The starting design was an antibody Fv set against an N-acetyltransferase from Pelagicoccus. All structures and binding effects described here were computed, not measured, and may be mistaken. Residues are numbered sequentially along each chain, not by an antibody scheme.

Target: MNNSPVPVLHDAAACKFYTDDGAYLLYSRESDILRIEHVFVPDHLRGQSLAAHLVKQAVAYSDSIGTKVRPICSYAKAFLERSPELHKSIVAPSPPGTPQSDFAGQT

Starting design: VH: EVKLEESGGGLVQPGGSLKLSCAASGFTISSYEMSWVRQTPDKRLELVAATSSNGDSTYYPDSVKGRFTISRDRAKNTLYLQMSSLKSEDTAMYYCTRVLSLTQPWFAYWGQGTLVTVSA VL: DIVMTQSQKFMSTSVGDRVTVTCKASQNVLILLAWYQQKPGQSPKGLIYSADNRASGVPDRFIGSGSGTDFTLTISNVQSGDLAEYFCQQYWEYPLTFGAGTKLELK

Modelled complex:
Amino acid sequence: MNNSPVPVLHDAAACKFYTDDGAYLLYSRESDILRIEHVFVPDHLRGQSLAAHLVKQAVAYSDSIGTKVRPICSYAKAFLERSPELHKSIVAPSPPGTPQSDFAGQT
Amino acid sequence: EVKLEESGGGLVQPGGSLKLSCAASGFTISSYEMSWVRQTPDKRLELVAATSSNGDSTYYPDSVKGRFTISRDRAKNTLYLQMSSLKSEDTAMYYCTRVLSLTQPWFAYWGQGTLVTVSA
Amino acid sequence: DIVMTQSQKFMSTSVGDRVTVTCKASQNVLILLAWYQQKPGQSPKGLIYSADNRASGVPDRFIGSGSGTDFTLTISNVQSGDLAEYFCQQYWEYPLTFGAGTKLELK
């Protein structure tokens, strides 16, 4: 009963991969970088590798459009760290930083 | 040809301030992540400031956080490092660096360095 | 912080030899590992990126290898101009961190 896979759908306008069962991956685009921002899988769907499948789909899409993947979300980061076949598609993080907008150069 | 030229180093007493400049040519400074990396007398290399291409994010290690500020002047195509509350352990050669690209953000370009000496 | 360890501070060699410089990361850095060469009185120069890609203009006798935590730089047919200090650097997580360096010296 639990092996009814739901297709992963892609809404490119919303930057989202999702399933009808409520699992989803949100990404954003920064020039040649596709940022995996968030992965969510409902509790009752866990243990079916659905999060991994969503991340793999996002990486495949990124490859198809000539970008590299930056894993922002902790799940995506951990998954990609243990997925050597995908390492060539991964780019290092941006400076994680403090916003610069408040510095006025008072000195 | 990509060029980075640091200036503004010198001798300063502990507690003093110094502003380093990095004049860039051959590229638009706001198109790349840029950083300051220092090399201490024992030859150790340390990242001391980094800024994202659009300037929205910066990074400082705890050793300099609150004392160092990275900034850009787009009109002059120049990167800066404002240093304050300087300590003897800040004595180093300071290098301006640029990443190769947004997808390959290793330090592909280095300037010649500018020496900062903090001594009583 | 990810600690990058270059266990040999000095290595003695002769022109024409093959030498291997090692670098170990305290945790997985995927393939996001660079090597820099620094000759006396000069700034560092990029040598290898993504563990095994030569930077522009770098001779093919410089060979990077490794992934995860264990990385090597092999210099075949050592030339006198290769007598320099070599630093590894991970760029997977901030702070981006360098090894302490390995100085290649003539016997």
């Amino acid at each position: 009963m639990n092996n009814s896979p739901v297709p992963v759908l892609h809404d490119a306008a919303a930057c989202k991969f999702y399933t009808d069962d409520g699992a989803y991956l949100l990404y954003s685009r920064e020039s040649d970088i596709l940022r995996i921002e968030h992965v969510f899988v409902p509790d009752h769907l866990r243990g079916q590798s659905l999060a991994a499948h969503l991340v793999k789909q996002a990486v495949a899409y990124s490859d198809s459009i000539g970008t590299k993947v930056r894993p922002i979300c902790s799940y995506a980061k951990a998954f990609l760290e243990r997925s050597p076949e995908l390492h060539k598609s991964i780019v290092a993080p941006s400076p994680p930083g403090t916003p610069q907008s408040d510095f006025a150069g008072q000195t | 040809e990509v060029k980075l030229e640091e200036s503004g180093g010198g001798l300063v007493q502990p507690g003093g301030s110094l502003k380093l400049s990095c004049a860039a040519s051959g590229f638009t400074i706001s198109s790349y992540e840029m950083s300051w990396v220092r090399q201490t007398p024992d030859k150790r290399l340390e990242l001391v400031a980094a800024t994202s291409s659009n300037g929205d994010s910066t990074y400082y290690p705890d050793s300099v956080k609150g004392r160092f500020t990275i900034s850009r002047d787009r009109a002059k195509n120049t990167l800066y490092l404002q240093m304050s509350s300087l300590k003897s352990e800040d004595t180093a050669m300071y290098y301006c660096t640029r990443v190769l690209s947004l997808t390959q953000p290793w330090f592909a370009y280095w300037g010649q360095g500018t020496l900062v000496t903090v001594s009583a | 912080d990810i600690v990058m360890t270059q266990s040999q501070k000095f290595m003695s060699t002769s022109v024409g030899d093959r030498v291997t410089v090692t670098c170990k990361a305290s945790q997985n850095v995927l393939i996001l590992l660079a090597w820099y060469q620094q000759k006396p009185g000069q700034s560092p120069k990029g040598l290898i990126y993504s563990a095994d890609n030569r930077a522009s203009g770098v001779p093919d006798r410089f060979i990077g290898s490794g992934s995860g935590t264990d990385f090597t730089l092999t210099i075949s047919n050592v030339q006198s101009g290769d007598l320099a200090e070599y630093f590894c650097q991970q760029y997977w997580e901030y702070p981006l961190t360098f090894g302490a360096g390995t100085k290649l010296e003539l016997k």

The light chain sat on a helical patch of the target and the loop after it. Light Asn28, Leu30 and Ile31 lay along target Glu81, His87, Lys88 and Ile90, with light Trp92 alongside, while light Asp52 and Glu93 formed salt bridges to target Lys88 and Lys77 respectively. Both chains met the target's proline-rich stretch from Ala92 to Pro96, and heavy CDR-H3 reached target Asp32, Lys68 and Val91.

Heavy Thr58Ala, in CDR-H2, was expected to help. The threonine had made a backbone hydrogen bond to target Thr98. The alanine rested against target Phe103 instead, and neighbouring heavy Ser57 gained a hydrogen bond to the backbone of target Pro95. A smaller side chain may have let the two loops settle together more comfortably. This design became the baseline.

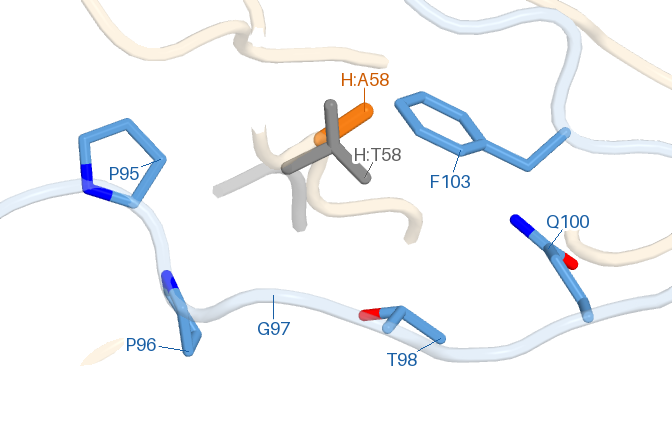
Heavy Thr58Ala near target Pro95, Thr98 and Phe103, with the old side chain in gray, the new one in orange and target residues in blue. Only one of the repeated predictions is pictured each time, with dashes for its possible hydrogen bonds; the text goes by what most predictions agree on, which may be fewer bonds.

Light Glu93Asp, in CDR-L3, was expected to hurt. The aspartate kept the salt bridge to target Lys77 and no longer sat close to the like charge of target Glu81, so the local contacts did not explain the result. Elsewhere, heavy Glu33 lost a hydrogen bond to target Ser94.

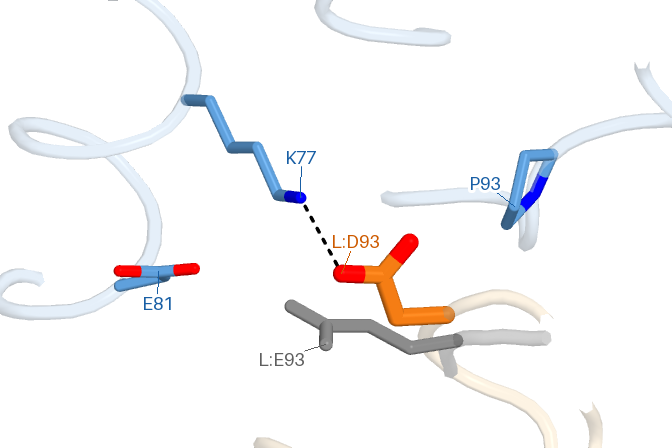
Light Glu93Asp with target Lys77, Glu81 and Pro93.

Next door, light Trp92Asn was also expected to hurt. The indole had lain against target Lys77, Glu81, Ile90 and Pro93 and hydrogen-bonded to that glutamate, whereas the asparagine only grazed target Pro93. Light Glu93 was no longer near target Glu81, but any relief from repulsion apparently could not repay the loss of a broad aromatic surface.

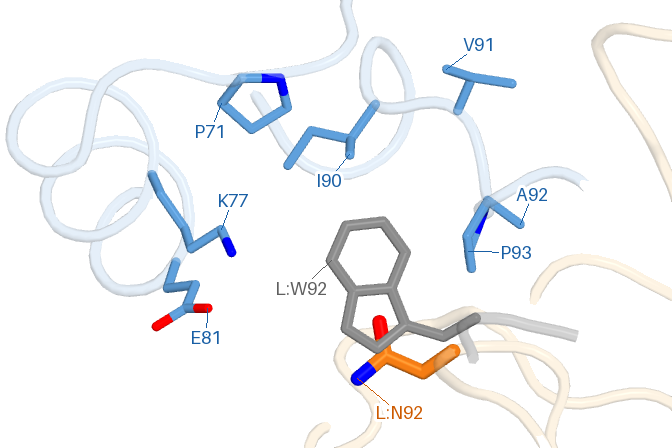
Light Trp92Asn among target Lys77, Glu81, Ile90 and Pro93.

Light Leu30Ser, in CDR-L1, was expected to hurt badly. The leucine had nestled against target Glu81, His87 and Ile90, and with serine the complex could not be modelled with confidence. A short, polar side chain probably left that patch uncovered.

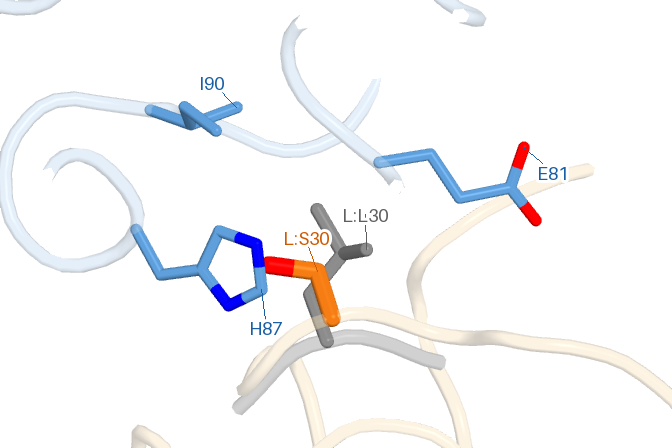
Light Leu30Ser beside target Glu81, His87 and Ile90.

In CDR-L3, light Tyr94Leu was expected to hurt a great deal. The tyrosine had run along target Pro93, Ser94, Pro95 and Pro96, while the leucine design had no reliable placement on the target. Flat aromatic rings stack well on prolines, and a branched aliphatic group may have been a poor substitute.

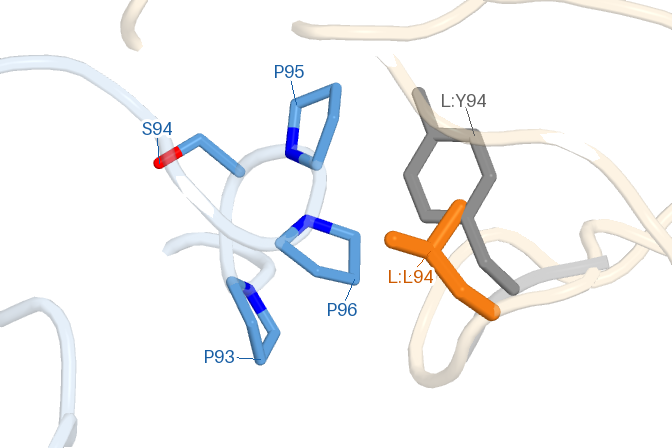
Light Tyr94Leu along target Pro93 to Pro96.

Heavy Leu102Arg and Thr103Ile, made together in CDR-H3, were expected to help. Leu102 had only skimmed target Ile33, Arg70 and Val91. The arginine formed a salt bridge with target Asp32, hydrogen-bonded to target Ser31 and leaned on target Ile33. At heavy 103, isoleucine kept the threonine's contacts with target Lys68 and Val91, though not with Ile33. Charge pairing and a more hydrophobic neighbour for the valine were both plausible gains, but their shares could not be separated. Both mutations entered the baseline.

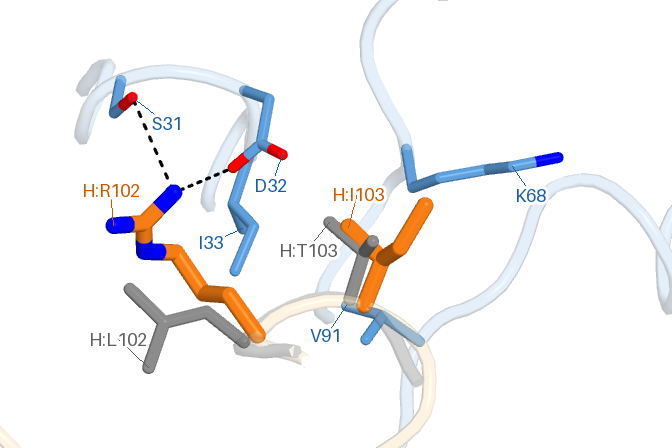
Heavy Leu102Arg and Thr103Ile with target Ser31, Asp32, Ile33, Lys68 and Val91.

Light Tyr94Gly was expected to hurt. Where the ring had covered target Pro93 to Pro96, glycine made only glancing contact with target Ser94 and Thr98, and the Fv shifted. Some new contacts formed, but heavy Ala50 and Ser57 let go of target Pro95, and heavy Tyr59 slid from target Pro96 to Gly97. The ring seemed to hold this loop in place for the heavy chain too.

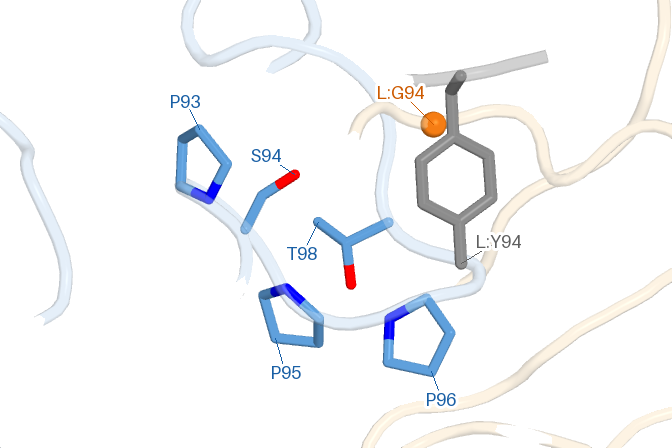
Light Tyr94Gly with target Pro93 to Pro96 and Thr98.

Heavy Ile103Val was expected to make little difference. Valine kept the contacts with target Lys68 and Val91 and added target Asp32 and Ile33, while heavy Arg74 picked up target Gly105. The extra contacts brought no clear predicted gain, suggesting that either branched hydrophobic residue suited the site. The baseline kept isoleucine.

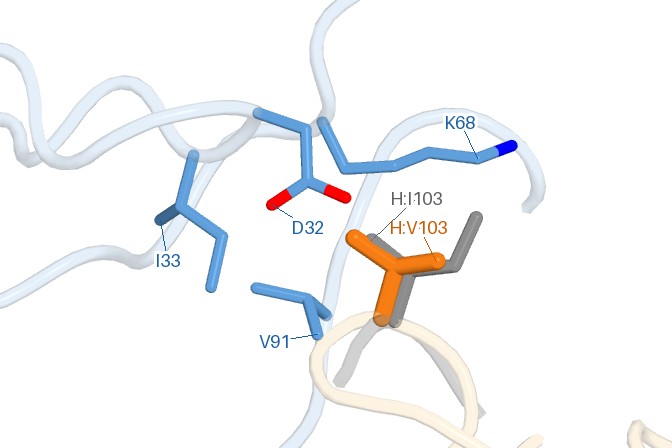
Heavy Ile103Val with target Asp32, Ile33, Lys68 and Val91.

At the same position, heavy Ile103His was expected to hurt. Histidine hydrogen-bonded to the side chain and backbone of target Asp32 and still touched target Lys68, but gave up target Val91. Light Tyr91 also lost target Ala92. The new polar bonds were probably worth less than the nonpolar packing they displaced.

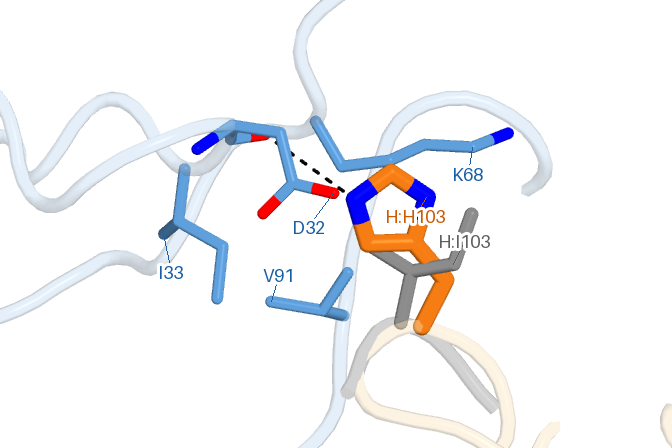
Heavy Ile103His with target Asp32, Lys68 and Val91.

Together, heavy Ser57Gly and light Tyr94Pro were expected to hurt. The glycine lacked the serine's hydrogen bond to the backbone of target Pro95, and the proline merely brushed target Ser94. The Fv moved, with heavy Ala50 leaving target Pro95 and light Trp92 gaining target Pro93. Removing the ring fitted the earlier results at light 94, although this design could not assign the loss to either mutation.

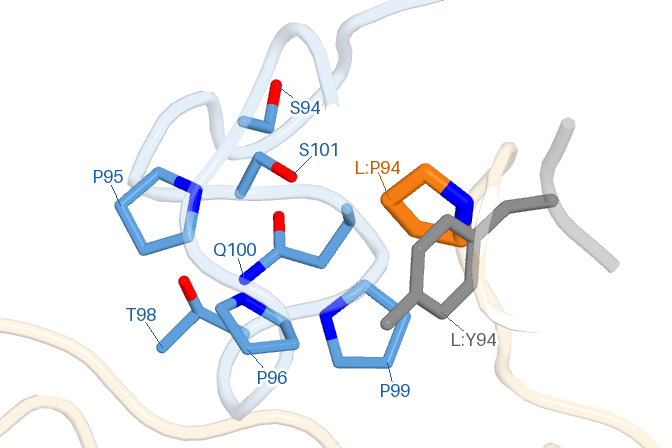
Light Tyr94Pro near target Ser94, Pro95, Pro96 and Thr98.

Light Leu32Phe, in CDR-L1, was expected to help. Leucine had reached only target Ala92, whereas the phenyl ring spread over target Ile90, Val91 and Ala92. As the Fv readjusted, light Trp92 gained target Ala92 and Pro93, and heavy Ala58 made a backbone hydrogen bond to target Thr98. Heavy Ser57 lost its bond to target Pro95, and light Leu30 came off target Ile90. Fuller coverage of the hydrophobic stretch likely outweighed those losses, and this design became the baseline.

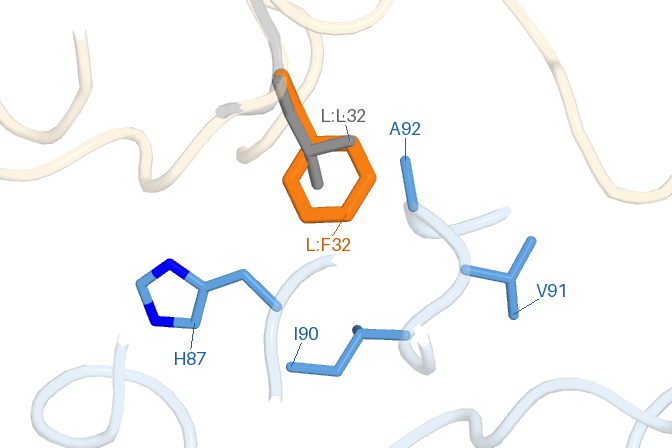
Light Leu32Phe beside target Ile90, Val91 and Ala92.

Light Glu93Trp was expected to hurt severely. The salt bridge to target Lys77 gave way to a faint contact, and the binding position changed. Heavy Ser57 regained its bond to target Pro95, but the hydrogen bonds from light Asn28 to target Glu81 and from heavy Ala58 to target Thr98 disappeared. A bulky, neutral ring seemed ill suited to this charged spot, even though it removed an acid from beside target Glu81.

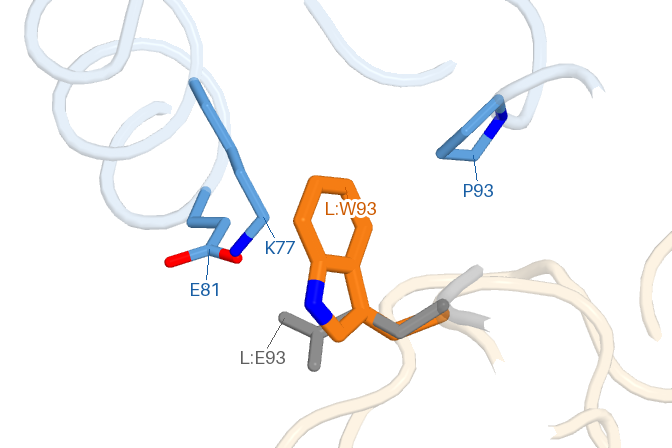
Light Glu93Trp with target Lys77, Glu81 and Pro93.

Light Tyr94Phe was expected to leave binding about the same. Phenylalanine lay along target Pro93 to Pro96 just as tyrosine had. Set beside the other replacements here, this suggested that the ring mattered and the hydroxyl added little. Tyrosine stayed in the baseline.

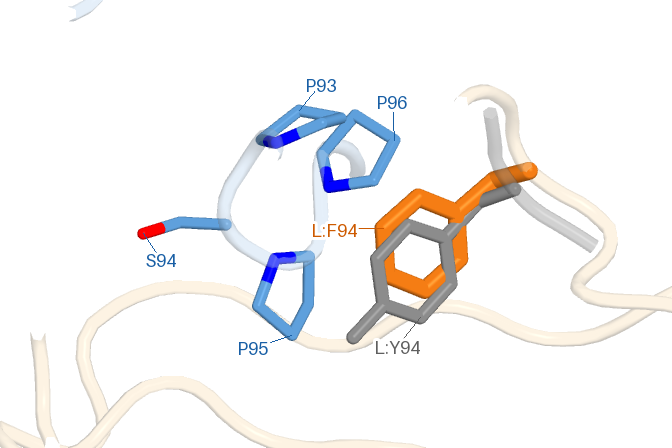
Light Tyr94Phe along target Pro93 to Pro96.

The pair of light Asn28Gly and Tyr91Asp was expected to hurt. Glycine made no lasting contact where asparagine had hydrogen-bonded to the backbone of target Glu81. Aspartate hardly reached target Ala92, on which the tyrosine had rested, and light Trp92 lost that alanine too. Either the missing bond or a charge facing nonpolar surface could have been responsible.

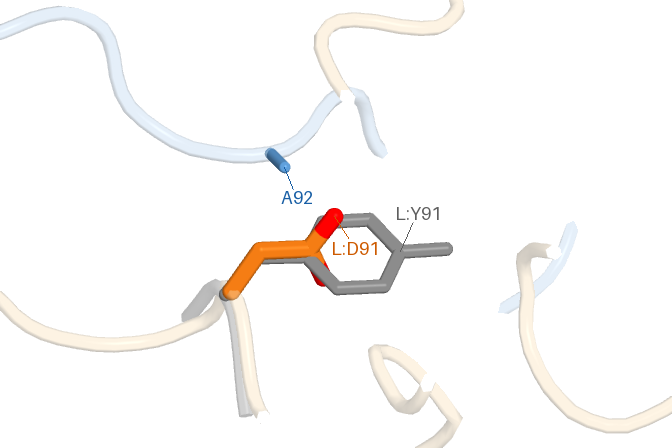
Light Tyr91Asp beside target Ala92.

Light Phe32Thr was expected to hurt. Threonine held on to target Ala92 but not Ile90 or Val91, and the Fv shifted. Like the original leucine, it appeared unable to span the strip that phenylalanine covered.

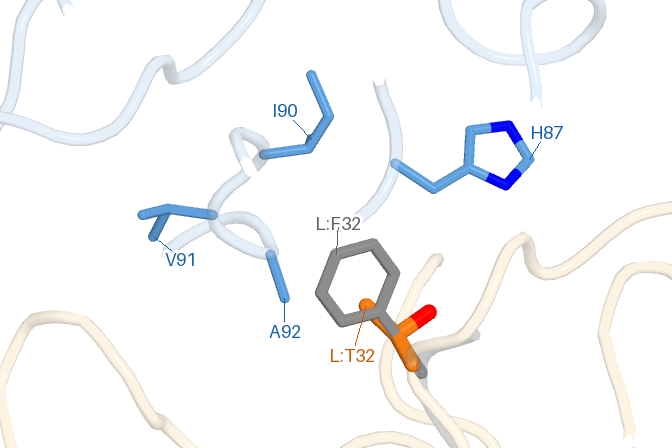
Light Phe32Thr beside target Ile90, Val91 and Ala92.

Also in CDR-L1, light Leu30Gly was expected to hurt greatly. Packing against target Glu81 and His87 dwindled to a slight touch on the histidine. In the altered pose, heavy Asp56 gained a backbone hydrogen bond to target Gln100, while heavy Ala58 lost its own to target Thr98. Along with the serine result, this pointed to a need for hydrophobic bulk at light 30.

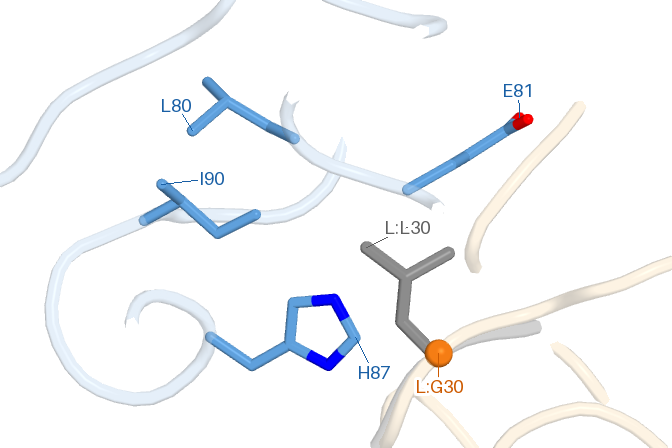
Light Leu30Gly near target Glu81, His87 and Ile90.

Heavy Ser57Pro, in CDR-H2, was expected neither to help nor to hurt appreciably. In this baseline the serine only skirted target Pro95 to Gly97, and proline sat more closely on target Pro96 and Gly97. The position seemed to contribute little with either residue, and serine was retained.

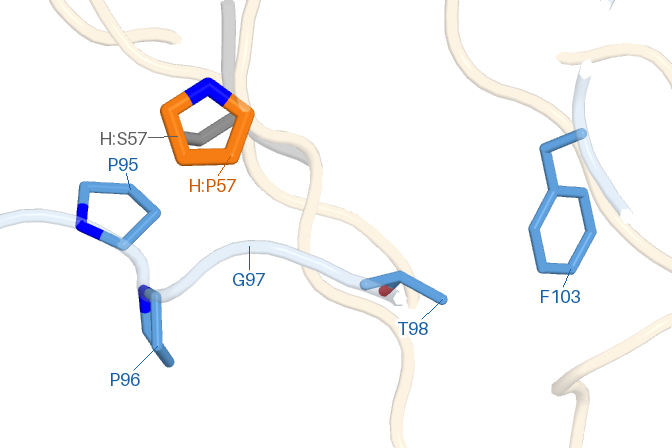
Heavy Ser57Pro near target Pro95, Pro96 and Gly97.

Heavy Arg102Tyr combined with Ile103Tyr was expected to hurt substantially. Tyr102 still touched target Ile33 but could not replace the salt bridge to target Asp32. Tyr103 contacted target Asp32, Ile33, Lys68 and Val91 and hydrogen-bonded to the aspartate's backbone, while heavy Ala58 lost its bond to target Thr98. The missing charge, crowding by the two rings, or both may have outweighed the added contacts.

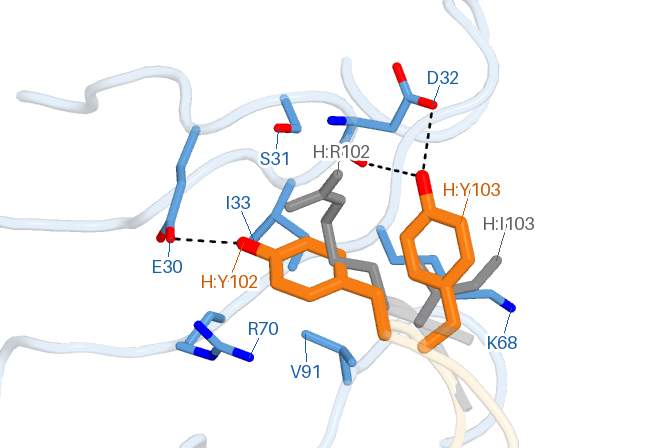
Heavy Arg102Tyr and Ile103Tyr with target Asp32, Ile33, Lys68 and Val91.

The best design overall carried heavy Thr58Ala, Leu102Arg and Thr103Ile with light Leu32Phe. It was predicted to bind far better than the start, and its interface was modelled with confidence.

Final design: VH: EVKLEESGGGLVQPGGSLKLSCAASGFTISSYEMSWVRQTPDKRLELVAATSSNGDSAYYPDSVKGRFTISRDRAKNTLYLQMSSLKSEDTAMYYCTRVLSRIQPWFAYWGQGTLVTVSA VL: DIVMTQSQKFMSTSVGDRVTVTCKASQNVLIFLAWYQQKPGQSPKGLIYSADNRASGVPDRFIGSGSGTDFTLTISNVQSGDLAEYFCQQYWEYPLTFGAGTKLELK

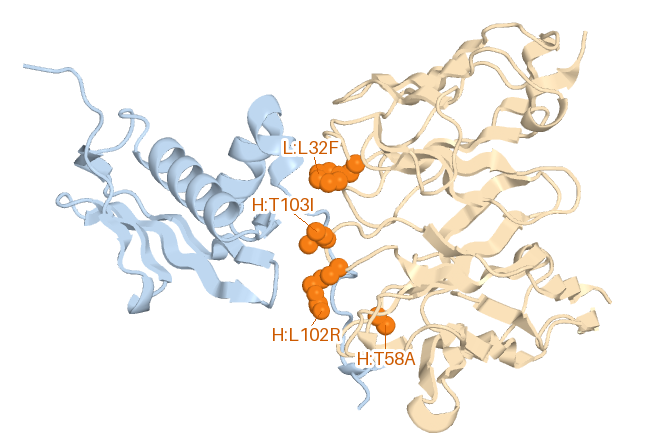
The whole final complex, with the target in pale blue, the binder in pale orange and the side chains that differ from the start as orange spheres.

Against this target, the predictions favored broad nonpolar coverage from target His87 to Pro96, carried largely by the light chain. That meant leucine at light 30 against target Glu81 and His87, phenylalanine at light 32 over target Ile90 to Ala92, and tryptophan at light 92 between the helix and the loop. Light 94 called for an aromatic ring, tyrosine or phenylalanine, along the target's prolines. Light Glu93, paired with target Lys77, was preferred to both a shorter acid and a bulky neutral residue. Light Asn28 and Tyr91 appeared worth keeping, though they were only changed together.

On the heavy chain, the predictions favored alanine at 58, and arginine at 102 facing target Asp32 in combination with isoleucine or valine at 103 against target Val91. Heavy 57 accepted serine or proline. They argued against shrinking the light chain's hydrophobic side chains, replacing the ring at light 94 with a nonaromatic residue, or placing histidine at heavy 103 or tyrosines at both heavy 102 and 103. Extra hydrogen bonds did not improve predicted binding when they came at the cost of that nonpolar packing or a salt bridge.